# Side-chain chemistry of a minibinder against a TipAS domain

The target was a TipAS antibiotic-recognition domain-containing protein from Acidobacteriota: MQNNMDWTQKYYSEEVRQKLEERRTVSPDVVEKGQRDWASLIREVEEAVAAGIDPGSEKAQALAARWSELIKAFTGGDAEIQAGLNKLYADQTNWPTTFPKPYSDEVGNFICTAMGTREKK

The starting design was a 69-residue minibinder: SNESEMARELRRIAEEVVRKYGPKDEAELNRALYKELDKRGISVDYNSLPFLIVLGRIIEKVMEKARQQ

Modelled complex:
């Protein structure tokens, strides 16, 4: 079967798709840094989950803040890119079954809880 | 957690790149891997934040394994 990673295109406008492709070709170092930063952050969250860190703690709050920063780095503050990303994750049950999970449910739940705890203050 | 067919293929390609080119760090592996994916006609675009994350984790794990050798 053809190994094409473009199944996400349906969640983005043509304009957004062009912006994202241009960033890859013009600023590959930014993409590379993003990949490293996400991998590092996810590992730290995995460690926090395994250690039983309280999602309301300062450590968990710092991890949640870094998660938000990496999302902003991906979107570049572009509301249309953010909207497409939101649609993508809202439709997660329809992702191709061949696509690997980017992070565990435990990691996602930890971050979501940590972000929710901030808002309740 | 079932490792998908795509994740296995990407990991195999990354491991081949390590053997062939001997990248010294994740940045070198990243650049060499993108070139290899392009050569094989495997489309990669920034529309896919999930893919960016997945690939970064594969690169990290492959380089970690290579350093243990």

All structures and outcomes here were computed, with binding estimated from models of the complex rather than measured.

The site combined a hydrophobic surface, including target W38, F74, L85, L88 and the loop from W95 to P102, with polar target residues such as E32, Q35, R36, R43 and E46. Binder helix 3 ran from the hydrophobic surface toward target R43 and E46, helix 2 faced target E32 and Q35, and helix 1 lay near target M5 and P100. Each variant was made from, and compared with, the best design so far, called the working design. Substitutions always refer to the binder.

## Helices 1 and 2

Y34F removed the hydroxyl from a helix 2 tyrosine that rested against target R24 and hydrogen-bonded to target Q35. Predicted affinity showed no real departure from the working design. The phenylalanine only grazed Q35, which suggested that the tyrosine's contacts contributed little net binding.

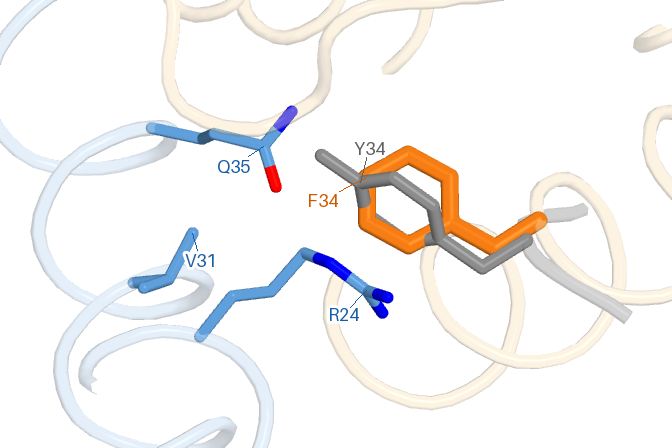
Y34F beside target R24, V31 and Q35, with the old side chain in gray, the new one in orange and target residues in blue. In every panel, a dashed line is a polar contact in that particular model; the description keeps to bonds found in a majority of the models.

L10V shortened a helix 1 leucine that touched target M5. With this change, the binder was expected to grip about as tightly as the working design. Valine made no lasting target contact, so this touch on M5 appeared dispensable.

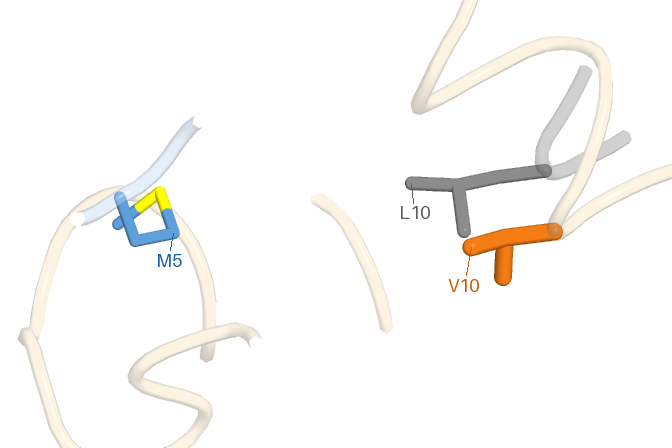
L10V beside target M5.

E28D shortened a helix 2 glutamate that had no consistent partner on the target. Given this substitution, the binder was predicted to bind much as before. Aspartate found no partner either, and the salt bridge between binder R31 and target E32 disappeared without evident cost.

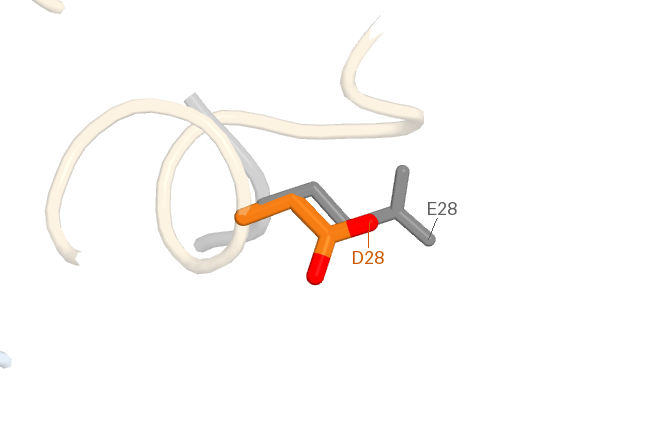
E28D, with no target residue near enough to be drawn.

## Helix 3 and helix 1

V54L enlarged a helix 3 valine nestled against target F99, P100 and P102. The variant bound about as well in the models. Leucine kept only P100, and binder S4 lost its contacts with target T98, while binder R57 gained a hydrogen bond to the backbone of target P102. These changes may have offset one another.

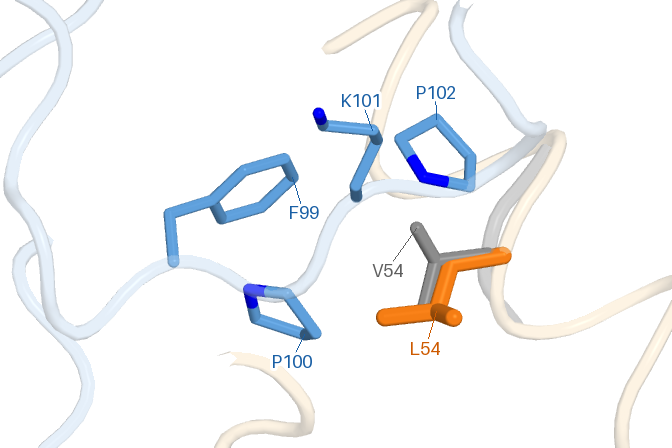
V54L beside target F99, P100, K101 and P102.

E5D+L49V shortened both a helix 1 glutamate that brushed target T98 and a helix 3 leucine seated against target W38, F74 and L85. Predicted affinity declined from that of the working design. Both new residues kept the same partners, although contacts shifted elsewhere and binder R31 lost its salt bridge. Valine may have filled the hydrophobic space less well and suited the helix less, but neither substitution was tested alone.

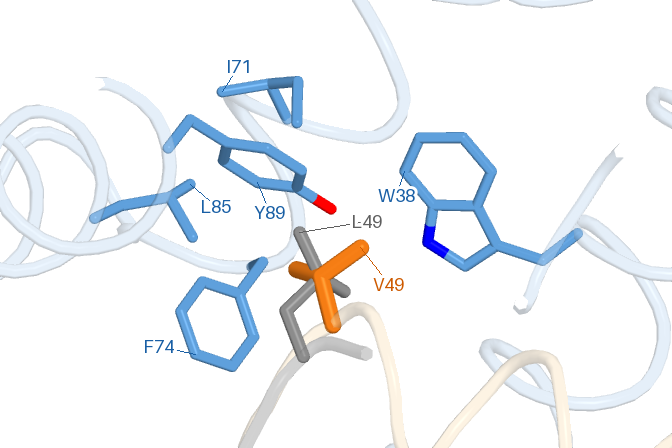
L49V among target W38, I71, F74, L85 and Y89.

I53A trimmed a helix 3 isoleucine that lay against target W38 and P102. Once it was made, the binder was expected to hold the target far more loosely. The models gave no reliable binding arrangement, so new contacts could not be assigned. A methyl group probably could not replace the branched hydrocarbon surface that isoleucine offered to those two rings.

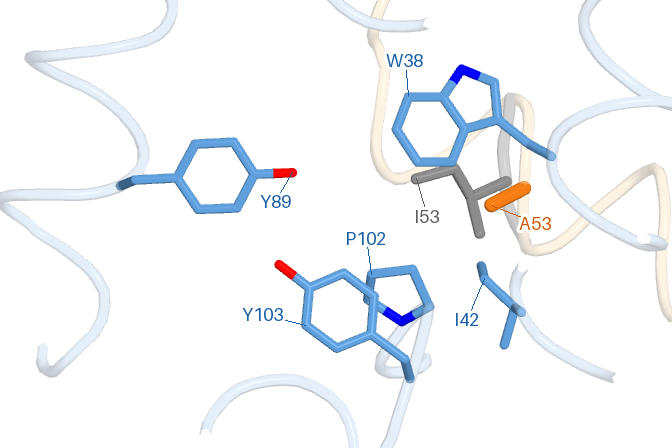
I53A with target W38, I42, Y89, P102 and Y103.

L10Y put an aromatic ring where the helix 1 leucine met target M5. With tyrosine there, the binder was predicted to bind no differently. The ring made only glancing contact with M5. Together with L10V, this suggested that position 10 had some latitude in size.

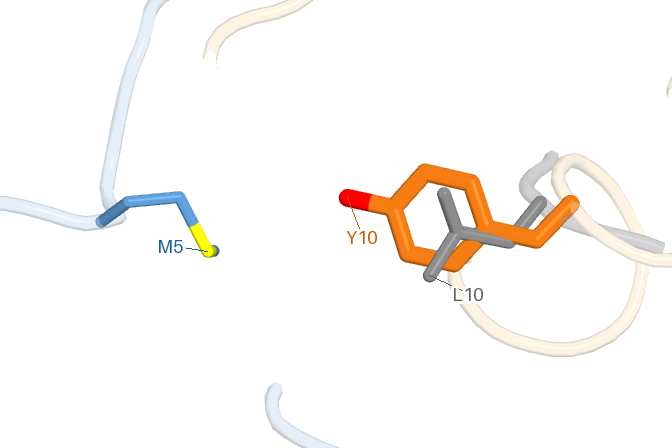
L10Y beside target M5.

L55G removed a helix 3 side chain that scarcely reached target Q35. The variant was predicted to bind worse, and its placement on the target was uncertain. So slight a contact hardly explained the decline. Glycine tends to destabilize helices, and the leucine may also have supported the binder's own fold.

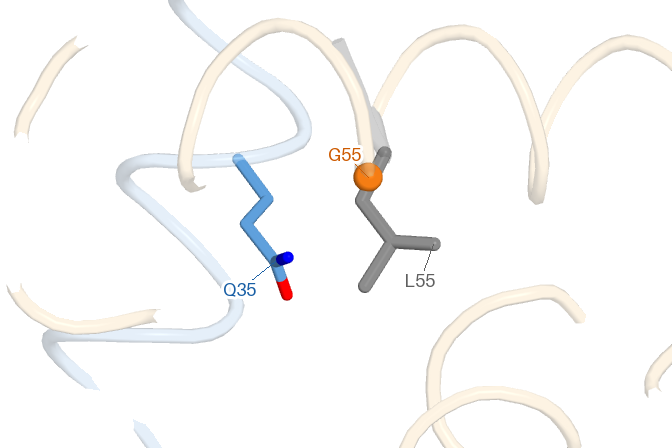
L55G near target Q35.

R57Y replaced a helix 3 arginine that lay along target A39 and I42 and formed a salt bridge with target E46. Computed affinity fell below that of the working design, and no dependable model of the complex emerged. Arginine offers a flexible hydrocarbon stem with a positive tip, and a rigid, neutral tyrosine probably could not serve both roles.

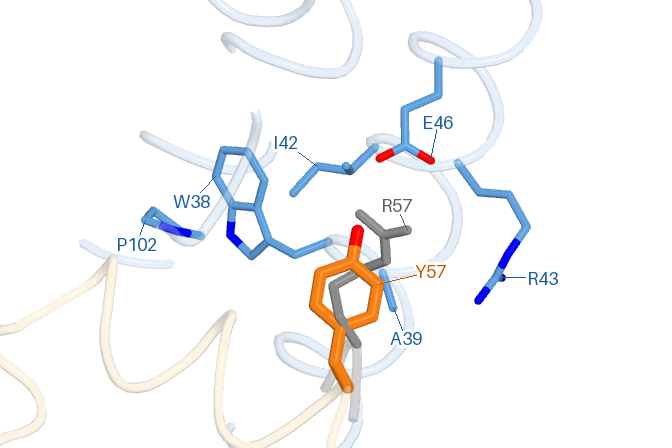
R57Y with nearby target residues, including A39, I42, R43 and E46.

## The polar edge of the site

N47Q lengthened an asparagine that touched target L20 from the loop before helix 3. After this change, the modelled grip was about as tight as before. Glutamine kept L20 and added a hydrogen bond to target E21. Such a bond may gain little when it merely replaces bonds to water. The starting sequence remained the working design.

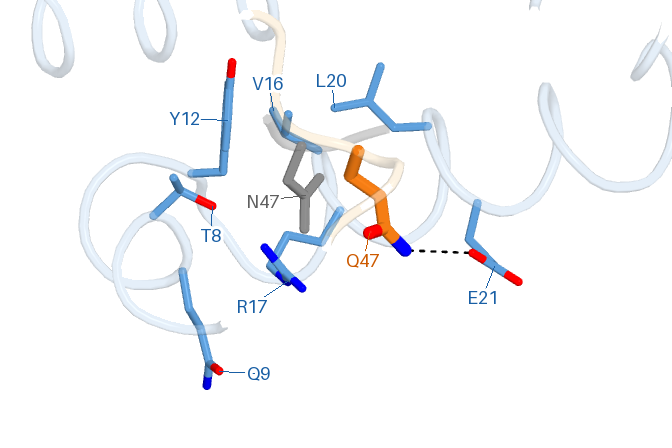
N47Q with nearby target residues, including T8, R17, L20 and E21.

A27N placed an amide on helix 2, where alanine had only skimmed target E32 and R36. Given asparagine, the binder was predicted to bind better. The new side chain settled against E32 and hydrogen-bonded to R36, so its added reach and polarity plausibly suited this charged patch. A27N entered the working design.

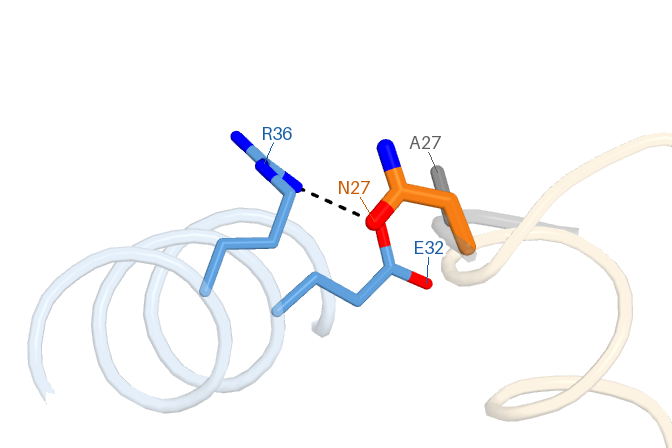
A27N beside target E32 and R36.

E60Q neutralized a helix 3 glutamate that formed a salt bridge with target R43. The variant bound better in the models. Glutamine lay against target A39 and R43, hydrogen-bonding to R43 and to the backbone of A39. Unlike a carboxylate, an amide can donate hydrogen bonds as well as accept them, which may have outweighed the lost charge pairing. E60Q was carried forward.

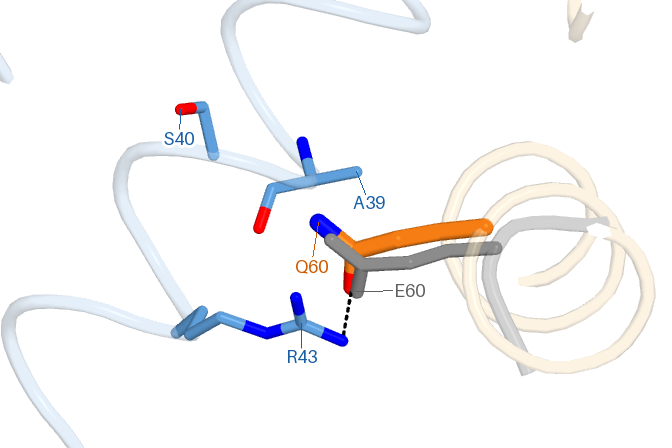
E60Q beside target A39, S40 and R43.

## The start of helix 3 and the preceding loop

F51M+L52I changed two neighbours in helix 3. In the working design, binder F51 touched target F99, and binder L52 touched target Q35 and W38. Predicted affinity improved. Methionine reached target M5 as well as F99, while isoleucine kept Q35 and exchanged W38 for target F74. A flexible chain beside a differently branched one may have fitted this surface more closely, though the gain could not be assigned to either alone. Both joined the working design.

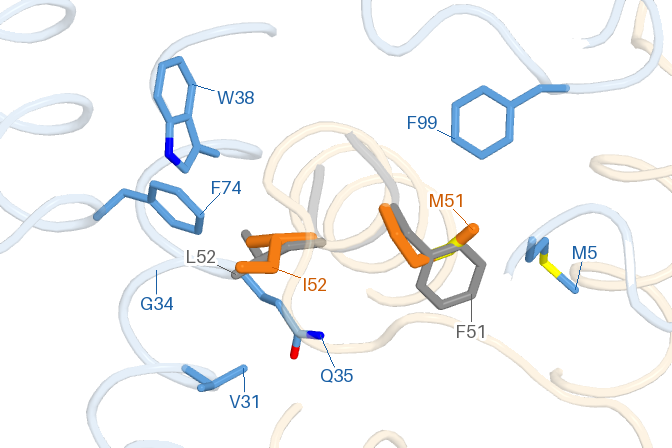
F51M+L52I with nearby target residues, including M5, Q35, W38, F74 and F99.

Y46L replaced a loop tyrosine that by now made only faint contact with target R24 and V31. With leucine in place, the binder was expected to hold about as tightly. Leucine packed against both residues and binder P50 picked up target Y89, but binder S48 lost target T8. The exchange seemed roughly even, and the working design kept tyrosine.

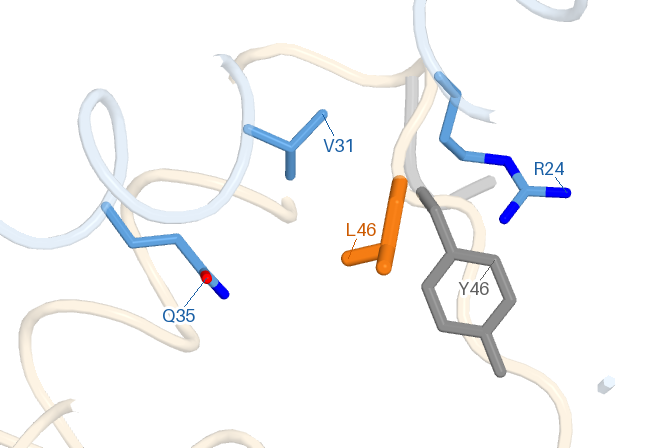
Y46L beside target R24, V31 and Q35.

I52Y introduced a ring where isoleucine met target Q35 and F74. Given this substitution, the binder was predicted to bind worse. Tyrosine touched target V31, G34, Q35, W38 and F74, and hydrogen-bonded to the V31 backbone and, through its own backbone, to Q35. Farther along the helix, however, binder Q60 lost its bond to the backbone of target A39. The bulky ring may have shifted helix 3, gaining local contacts at the expense of overall fit.

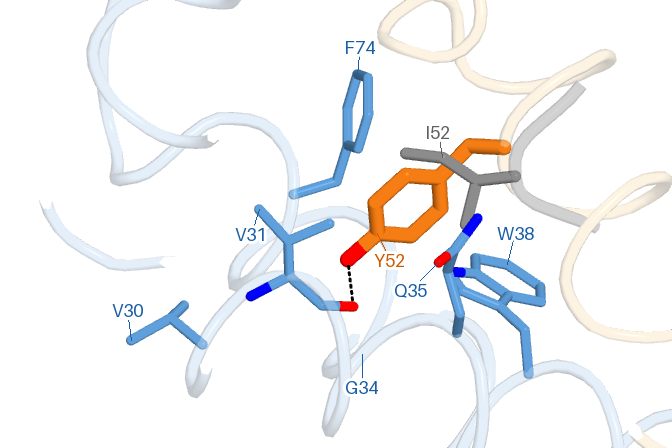
I52Y among target V30, V31, G34, Q35, W38 and F74.

## The flanks and centre of the interface

N27K put a positive charge where asparagine touched target E32 and hydrogen-bonded to target R36. The variant was predicted to bind about as well and was not retained. Lysine stayed against E32 without bonding to R36, and binder R31 lost its salt bridge. This refined the reading of A27N: reaching E32 may have mattered more than the particular hydrogen bond.

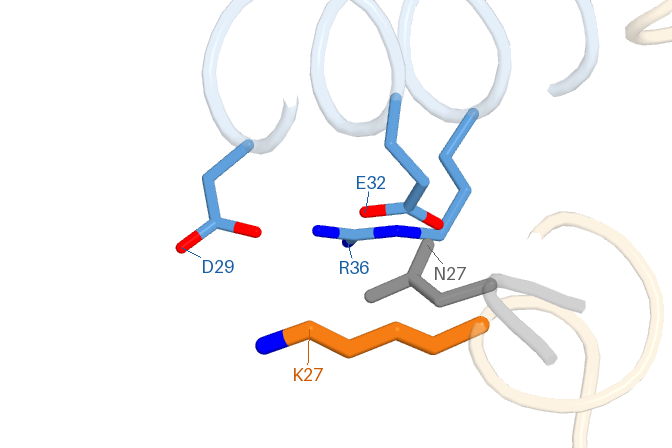
N27K beside target D29, E32 and R36.

S4Y enlarged a serine in the binder's N-terminal loop that sat against target P100. Modelled affinity dropped relative to the working design. Tyrosine left P100 and only brushed target T98. New contacts appeared elsewhere, but binder Q60 again lost its bond to the backbone of target A39. The ring perhaps fitted poorly beside the target loop and altered how the binder sat.

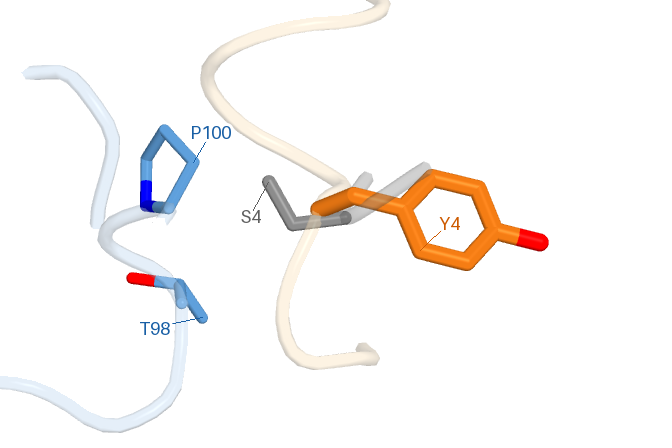
S4Y beside target T98 and P100.

L10M+I52Y changed a helix 1 leucine, now only lightly touching target M5, along with the isoleucine against target Q35 and F74. Once both were made, the binder was expected to grip far more loosely than the working design. Methionine had no stable target contact, while tyrosine repeated its earlier contacts and binder Q60 lost the same backbone bond. The decline exceeded that of I52Y alone, suggesting an added cost from L10M in this combination, which the contacts did not clearly explain.

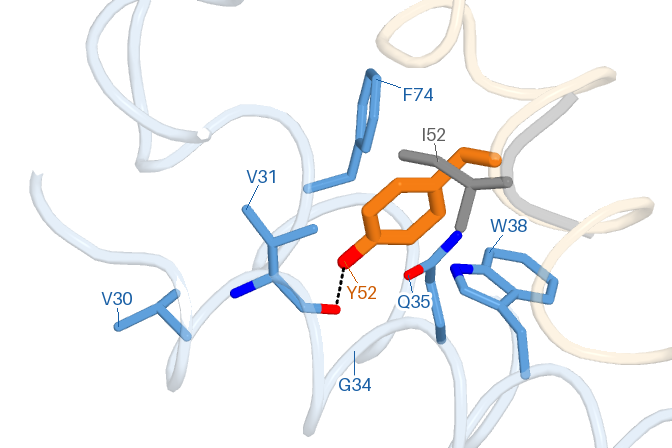
I52Y in the paired variant, among target V30, V31, G34, Q35, W38 and F74.

## The interface as a whole

The best design carried A27N+F51M+L52I+E60Q. Its interface was modelled with confidence, and it was predicted to bind far better than the starting design.

Its sequence was: SNESEMARELRRIAEEVVRKYGPKDENELNRALYKELDKRGISVDYNSLPMIIVLGRIIQKVMEKARQQ

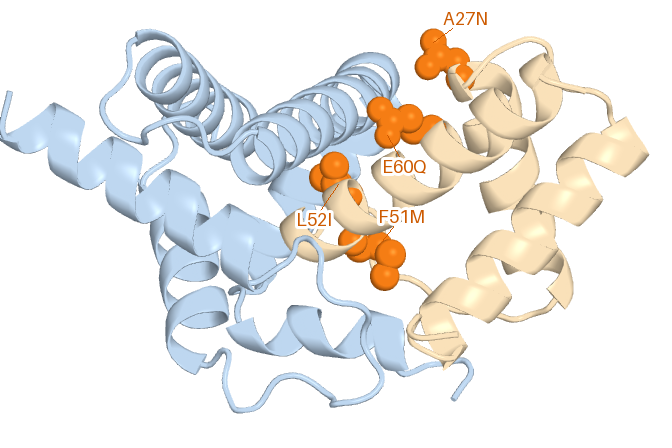
The final complex, with the target in pale blue, the binder in pale orange and side chains that differ from the start as orange spheres.

The predictions favored a hydrophobic helix 3 face, running from binder L49 to V54, against target W38, F74, L85 and the loop around F99 and P102. Isoleucine at 53 was strongly preferred to alanine. Methionine at 51 and isoleucine at 52 were favored as a pair, and position 54 accepted valine or leucine. Leucine remained the safer choice at 49, although that evidence came from a double substitution.

Around this face, the predictions favored polar side chains with enough reach: arginine at 57 toward target E46, glutamine at 60 toward target A39 and R43, and asparagine or lysine at 27 against target E32. Binder positions 10, 28, 34, 46 and 47 tolerated the single substitutions tried.

The changes to avoid, on these predictions, were alanine at 53, glycine at 55, and tyrosine at 4, 52 or 57, with I52Y especially costly alongside L10M. At position 52, the models favored a compact aliphatic side chain even though a larger ring touched more of the target.